The target was a type II toxin-antitoxin system RelE/ParE family toxin from Bacteroidaceae, possibly a single domain of it.

Target sequence: MAEIIWTRRANHERIAPLSYVEKTFGIRTAERIYERTNSFIHALTAHPFLGSPEPLLENRRTEYRSLVIHKHTKLIYRIQADKIFIVDLWDTRREPSHLIRRIRGK

Starting nanobody, numbered sequentially along the chain: QVQLQESGGGLVQAGGSLRLSCAASGSIFVFPTMGWYRQAPGKEREFVAGIRLAGTAYYADSVKGRFTISRDNDTVYLQMNSLKPEDTAVYYCAAKNSFGLSPDRRGAYWGQGTQVTVSS

All structures and outcomes described here were computed, and none was tested experimentally.

The first trial modeled isoleucine in place of the binder's Leu101, which appeared to leave binding essentially unaffected. Neither isomer made a lasting contact with the target from this CDR3 position, so a change in branching probably had little to act on. The starting sequence remained the working design.

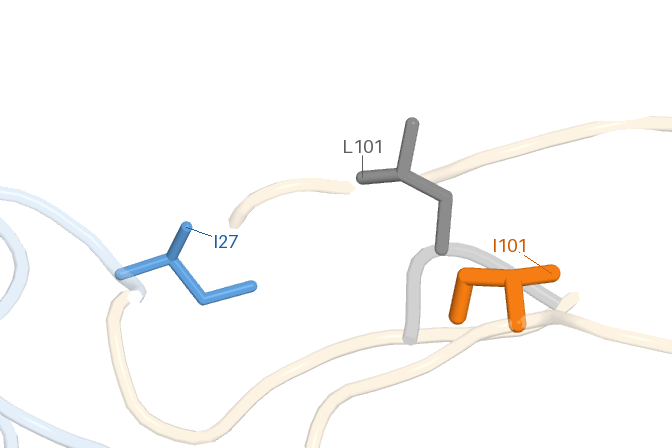
Isoleucine in place of Leu101 near target Ile27, with the old side chain in gray, the new one in orange and target residues in blue. Only one of the repeated predictions is pictured each time, with dashes for its possible hydrogen bonds; the text follows the consensus of the predictions, so the two can differ.

Glutamate in place of Ile28, in CDR1, was predicted to hurt binding. The isoleucine had rested against Ile4 on a target strand, while its backbone hydrogen-bonded to the target's Trp6 and Arg14. The variant could not be placed reliably, perhaps because a carboxylate is costly to bury against a hydrocarbon side chain. Ile28 was retained.

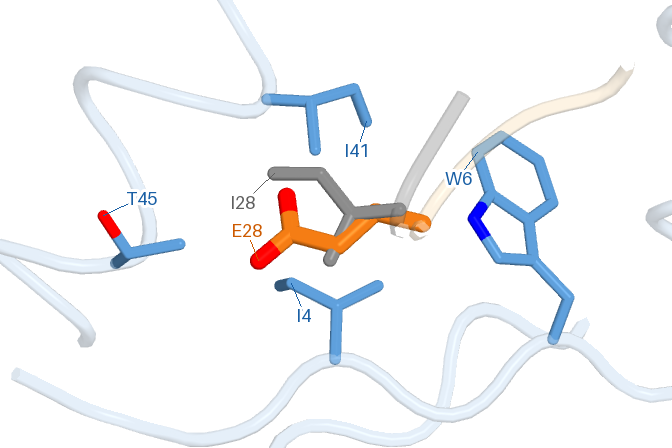
Glutamate in place of Ile28, laid onto the earlier pose, with target Ile4, Trp6, Ile41 and Thr45.

For leucine in place of Asn97, in CDR3, the computed effect on binding was favorable. The asparagine had hydrogen-bonded to the target's Tyr34, whereas leucine only grazed that residue. These contacts did not explain the gain, although they suggested that the original bond was dispensable. Leu97 entered the working design.

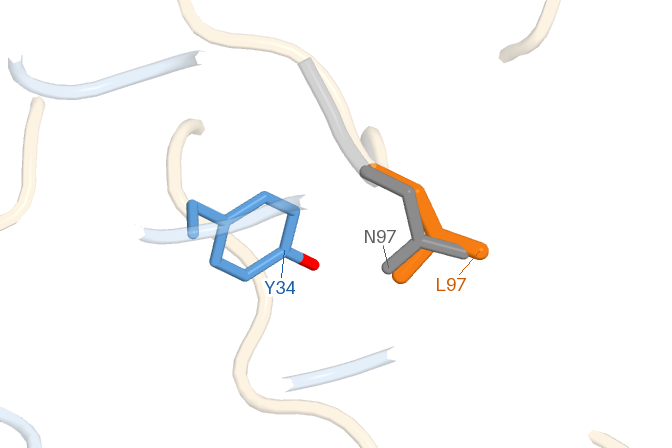
Leucine in place of Asn97, with target Tyr34.

Carrying histidine in place of Phe99, the binder was predicted to interact far more weakly than the working design. The CDR3 phenylalanine had lain across the target's helical residues Ile27, Ala30, Glu31 and Tyr34. No dependable pose emerged for histidine, whose smaller, more polar ring was probably a poor cover for this largely nonpolar patch. The mutation was dropped.

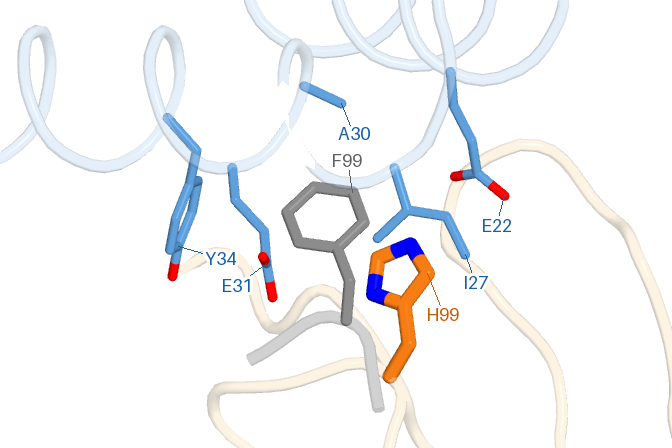
Histidine in place of Phe99, laid onto the earlier pose, with target Glu22, Ile27, Ala30, Glu31 and Tyr34.

With tyrosine in place of Phe29, modeled binding surpassed that of the working design. Both rings lay against the target's Asn38 and Ile41 from CDR1. The added hydroxyl may have suited these partly polar surroundings, although no new hydrogen bond appeared. Tyr29 was carried forward, even though binder Val30 stopped packing against target Tyr34 and the backbone of binder Leu53 lost its hydrogen bond to target Ser19.

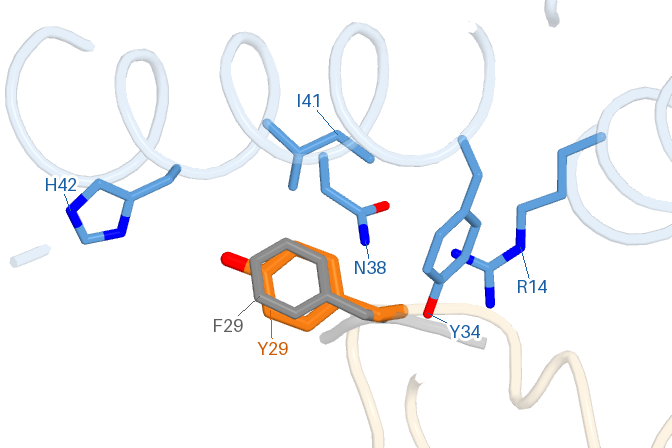
Tyrosine in place of Phe29, with target Arg14, Tyr34, Asn38, Ile41 and His42.

The predicted outcome of isoleucine in place of Tyr29 was a large loss of binding. The variant had no trustworthy pose. A shorter, branched side chain presumably could not reproduce the fit of a flat ring against the target's Asn38 and Ile41, so hydrophobicity alone seemed insufficient. Tyr29 stayed.

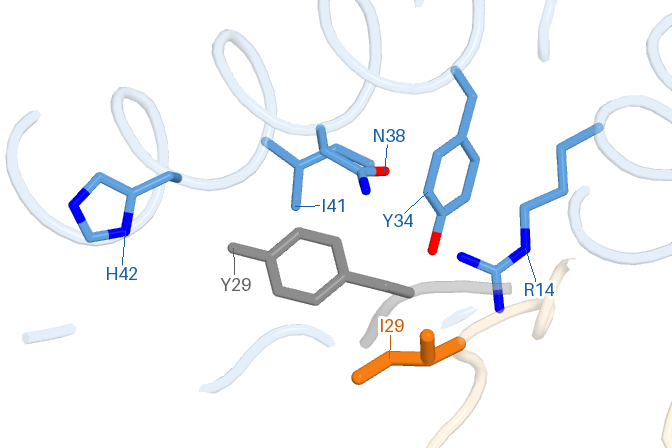
Isoleucine in place of Tyr29, laid onto the earlier pose, with target Arg14, Tyr34, Asn38, Ile41 and His42.

The next trial modeled histidine in place of Val30, serine in place of Pro32 and phenylalanine in place of Arg52, which together appeared to impair binding severely. Val30 had contacted the target's Arg14 and Ile15, Pro32 had leaned on its Tyr34, and Arg52 in CDR2 had formed a salt bridge with its Glu22. With nonpolar contacts and a charge pair altered at once, and the variant's placement uncertain, no single mutation could be blamed. None was kept.

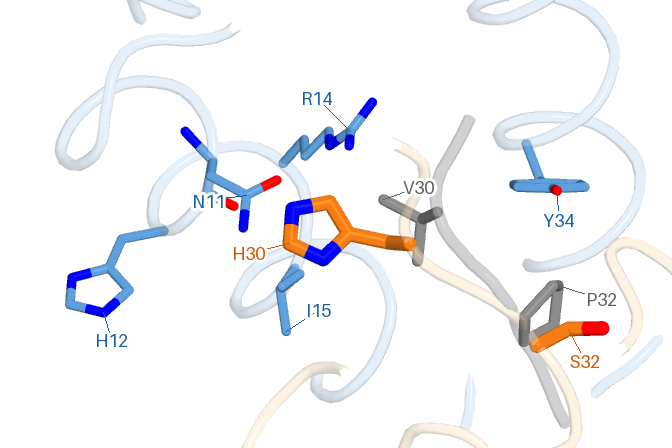
Histidine in place of Val30 and serine in place of Pro32, laid onto the earlier pose, with target Asn11, His12, Arg14, Ile15 and Tyr34.

Phenylalanine in place of Tyr29, leucine in place of Val30 and asparagine in place of Leu97 were together predicted to hurt binding greatly. Each position kept its target partners. Elsewhere, binder Ala54 gained contact with target Ser19 and lost it with Lys23, and framework Asn73 left target Ile15. The contacts gave little explanation, but the set reversed both earlier gains, so the loss could not be pinned on Leu30. The working design was unchanged.

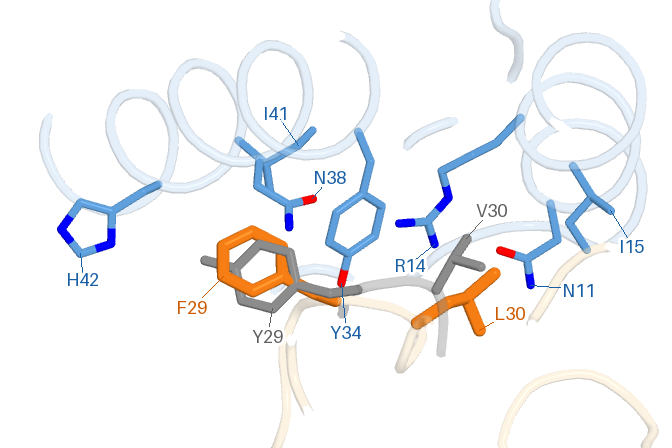
Phenylalanine in place of Tyr29 and leucine in place of Val30, with target residues including Arg14, Ile15, Tyr34, Asn38 and Ile41.

For glycine in place of Pro32 with lysine in place of Leu53, the computed effect on binding was strongly unfavorable. Pro32 had met the target's Tyr34, and Leu53 in CDR2 its Ile15 and Leu18. The variant yielded no reliable pose. Glycine may have loosened CDR1, and lysine may have brought charge onto a nonpolar surface, but their effects were not separated. Both were discarded.

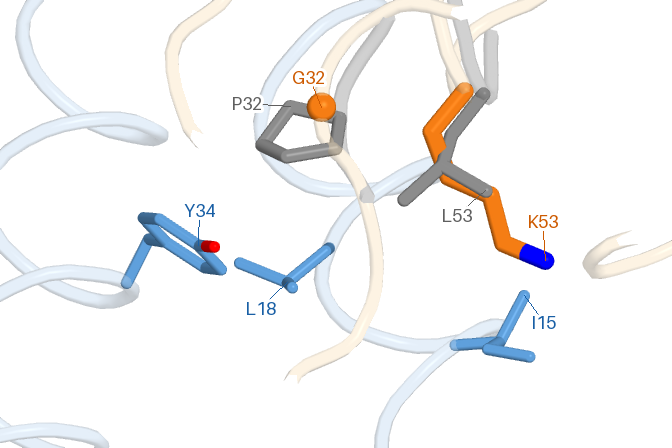
Lysine in place of Leu53 and glycine in place of Pro32, laid onto the earlier pose, with target Ile15, Leu18 and Tyr34.

Carrying only arginine in place of Leu53, the binder was expected to interact far more weakly than the working design. Its position on the target again could not be settled. This single mutation supported the inference that the target's Ile15 and Leu18 favored a nonpolar partner over a long, positively charged one. Leu53 remained.

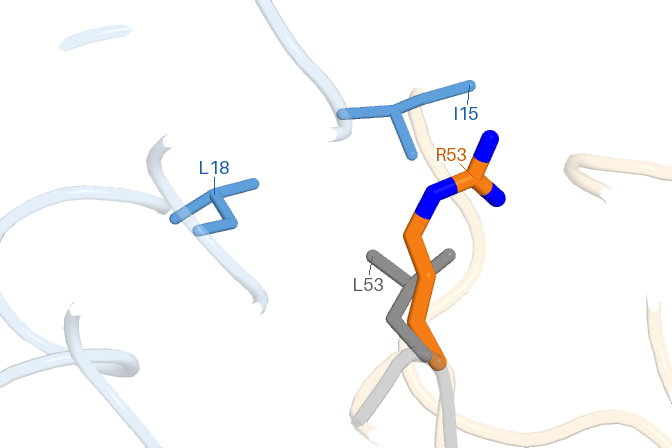
Arginine in place of Leu53, laid onto the earlier pose, with target Ile15 and Leu18.

With phenylalanine alone in place of Arg52, predicted binding trailed that of the working design. The ring preserved contact with the target's Ile27 but could not form the salt bridge to its Glu22. The pose shifted, and binder Ile28 left target Ile4 for Arg8, losing its backbone hydrogen bonds. New contacts from binder Tyr29 to target Asn11 and binder Pro32 to target Ile15 apparently did not compensate. Arg52 was kept, its charge pair plausibly helping to hold the binder in register.

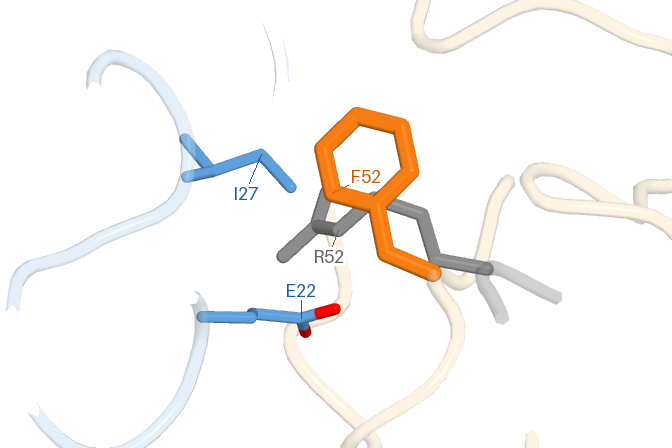
Phenylalanine in place of Arg52, with target Glu22 and Ile27.

The computed outcome of phenylalanine in place of Ile28, threonine in place of Tyr29 and valine in place of Leu97 was a loss of binding. Phe28 only brushed the target's Trp6, without the isoleucine's packing or backbone bonds. Thr29 abandoned target Asn38 and Ile41 to contact Trp6 and hydrogen-bond to Arg14, while Val97, like leucine, skimmed target Tyr34. The rearranged CDR1 was a likely cause, but no mutation was isolated and none was adopted.

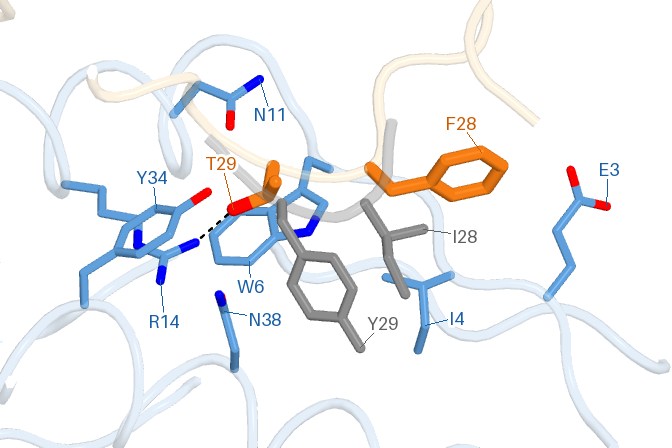
Threonine in place of Tyr29 and phenylalanine in place of Ile28, with target residues including Ile4, Trp6, Arg14 and Asn38.

Glycine in place of Tyr29 was modeled next and appeared to impair binding. Contact with the target's Asn38 and Ile41 gave way to faint contact with its Trp6 and Asn11. The neighboring binder residue Ile28 also lost its packing and backbone bonds, suggesting that the ring helped position the loop. Size alone did not explain this site, since isoleucine had fared worse still. Tyr29 was retained.

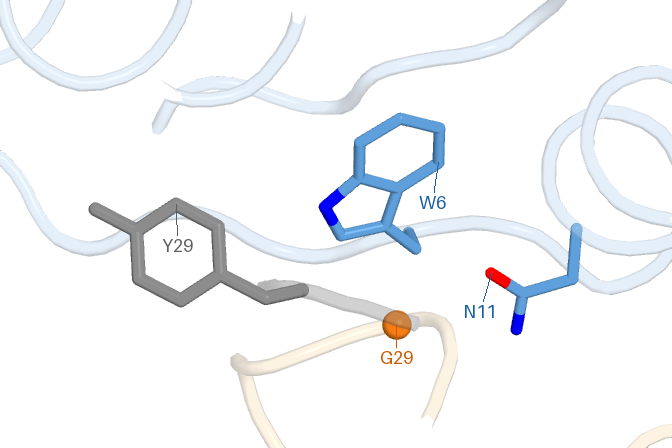
Glycine in place of Tyr29, with the old binder laid onto the new pose, and target Trp6 and Asn11.

Leucine in place of Val30 together with leucine in place of Phe99 was predicted to hurt binding severely. No credible pose was obtained. Val30 had contacted the target's Arg14 and Ile15, and Phe99 its surface from Ile27 to Tyr34. Given the histidine result, removal of the phenyl ring was the likelier cause, though this pair could not establish it. Neither mutation was kept.

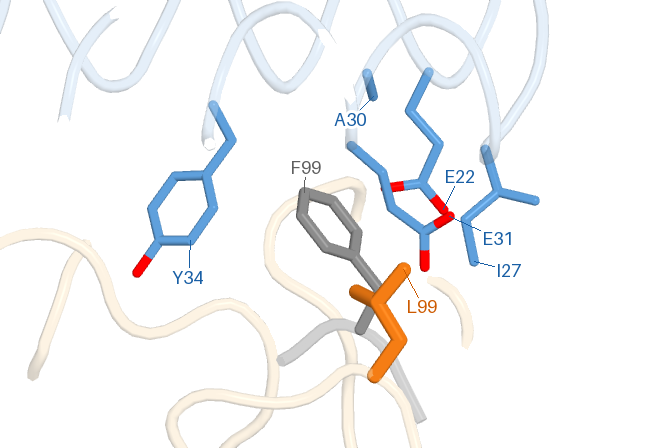
Leucine in place of Phe99, laid onto the earlier pose, with target Glu22, Ile27, Ala30, Glu31 and Tyr34.

For leucine in place of Val30 with alanine in place of Arg106, the computed effect on binding was favorable. Leu30 preserved the packing against the target's Arg14 and Ile15 and the backbone hydrogen bond to its Tyr34, while CDR3 position 106 made no persistent contact in either form. Binder Ala54 gained target Ser19, and binder Leu53 lost target Leu18. Leucine may have filled its site better, or removing the charge may have helped indirectly. Both mutations joined the working design, making Leu30 an unlikely sole cause of the earlier losses.

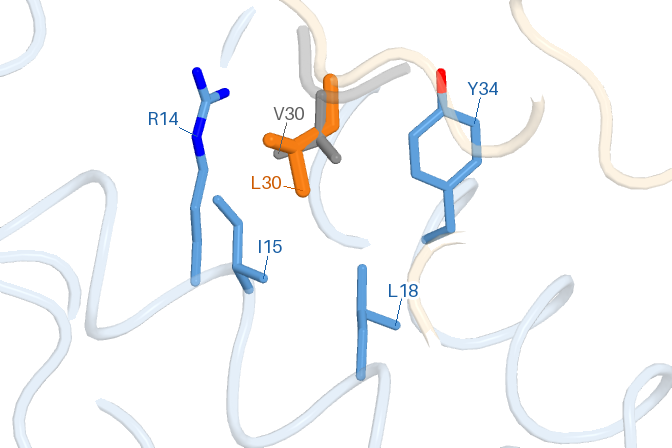
Leucine in place of Val30, with target Arg14, Ile15, Leu18 and Tyr34.

Carrying glutamine in place of Ser27, lysine in place of Tyr58 and serine in place of Gly100, the binder was predicted to interact more strongly than the working design. Only Gln27, in CDR1, reached the target, lightly touching Trp6 and Arg14. Elsewhere, framework Asp74 gained a hydrogen bond to target Asn11, the backbone of binder Leu97 bonded to target Tyr34, and binder Phe99 reached target Leu18, while the binder's Ile28 and Ala54 lost target Ile41 and Ser19, respectively. The benefit thus seemed largely indirect and could not be assigned to one mutation. All three were carried forward.

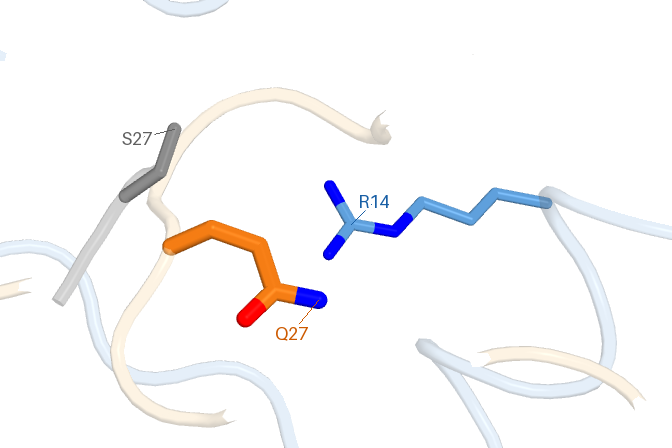
Glutamine in place of Ser27, with target Arg14.

With glutamate in place of Leu97, modeled binding resembled that of the working design. Glutamate kept the backbone bond to the target's Tyr34 and added a salt bridge to its Arg14. The pose shifted, however: the binder's Gly26 and Gln27 bonded to target Arg8, while binder Ile28 traded target Ile4 and its backbone bonds for packing against Trp6. The gains and losses may have canceled, and Leu97 stayed.

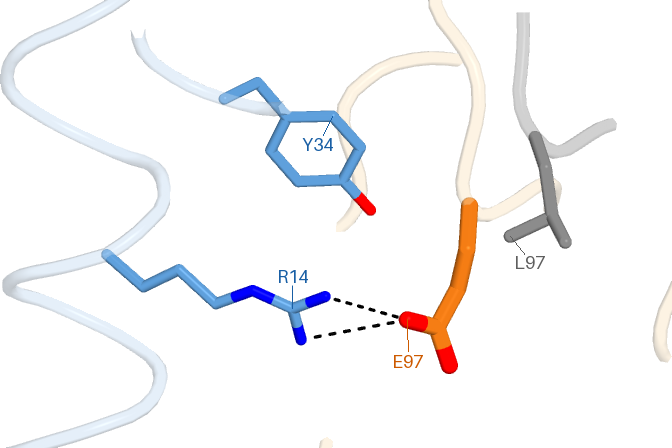
Glutamate in place of Leu97, with target Arg14 and Tyr34.

The predicted outcome of proline in place of Arg52 was a large loss of binding, with no reliable placement of the variant. Proline could neither pair with the target's Glu22 nor, presumably, reach its Ile27, and its constrained backbone may have distorted CDR2. That would fit a heavier penalty than phenylalanine incurred. Arg52 remained.

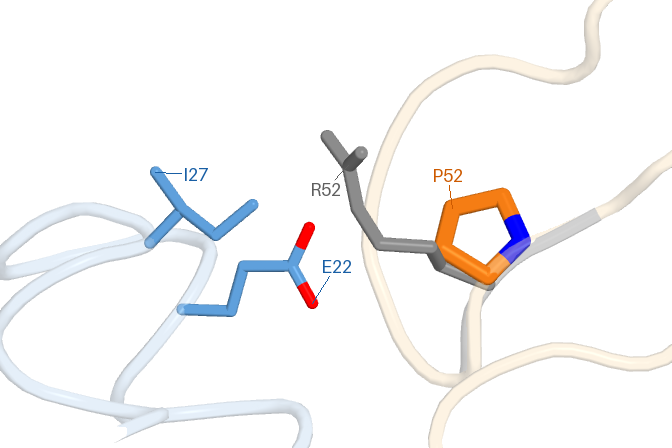
Proline in place of Arg52, laid onto the earlier pose, with target Glu22 and Ile27.

The best design overall carried Gln27, Tyr29, Leu30, Lys58, Leu97, Ser100 and Ala106. It was predicted to bind far better than the starting nanobody, with a confidently modeled interface.

Final sequence: QVQLQESGGGLVQAGGSLRLSCAASGQIYLFPTMGWYRQAPGKEREFVAGIRLAGTAKYADSVKGRFTISRDNDTVYLQMNSLKPEDTAVYYCAAKLSFSLSPDRAGAYWGQGTQVTVSS

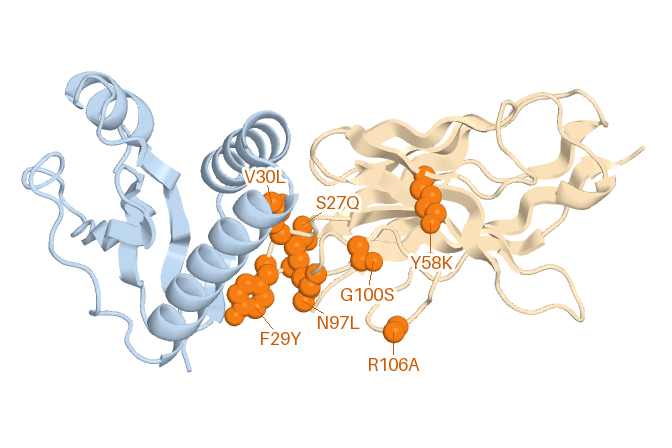
The final complex, with the target in pale blue, the binder in pale orange and the side chains that differ from the start as orange spheres.

The predictions favored a binder that covered the target's helical face with nonpolar side chains, supported by a salt bridge and backbone hydrogen bonds. In CDR1, they favored isoleucine at position 28 against target Ile4, with its backbone bonded to Trp6 and Arg14, and an aromatic ring, preferably tyrosine, at 29 against target Asn38 and Ile41. Valine or leucine suited 30, beside target Arg14 and Ile15, and proline at 32, changed only in losing combinations, sat against target Tyr34. In CDR2, they favored arginine at 52 for target Glu22 and leucine at 53 for target Leu18. In CDR3, they favored phenylalanine at 99, spanning target Leu18, Glu22, Ile27, Ala30, Glu31 and Tyr34, while 97 accepted leucine or glutamate and bonded to Tyr34 through its backbone. The predictions argued against negative charge at 28, positive charge at 53, replacing Arg52 or the rings at 29 and 99, and counting on a new polar contact that came at the expense of Ile28's backbone bonds.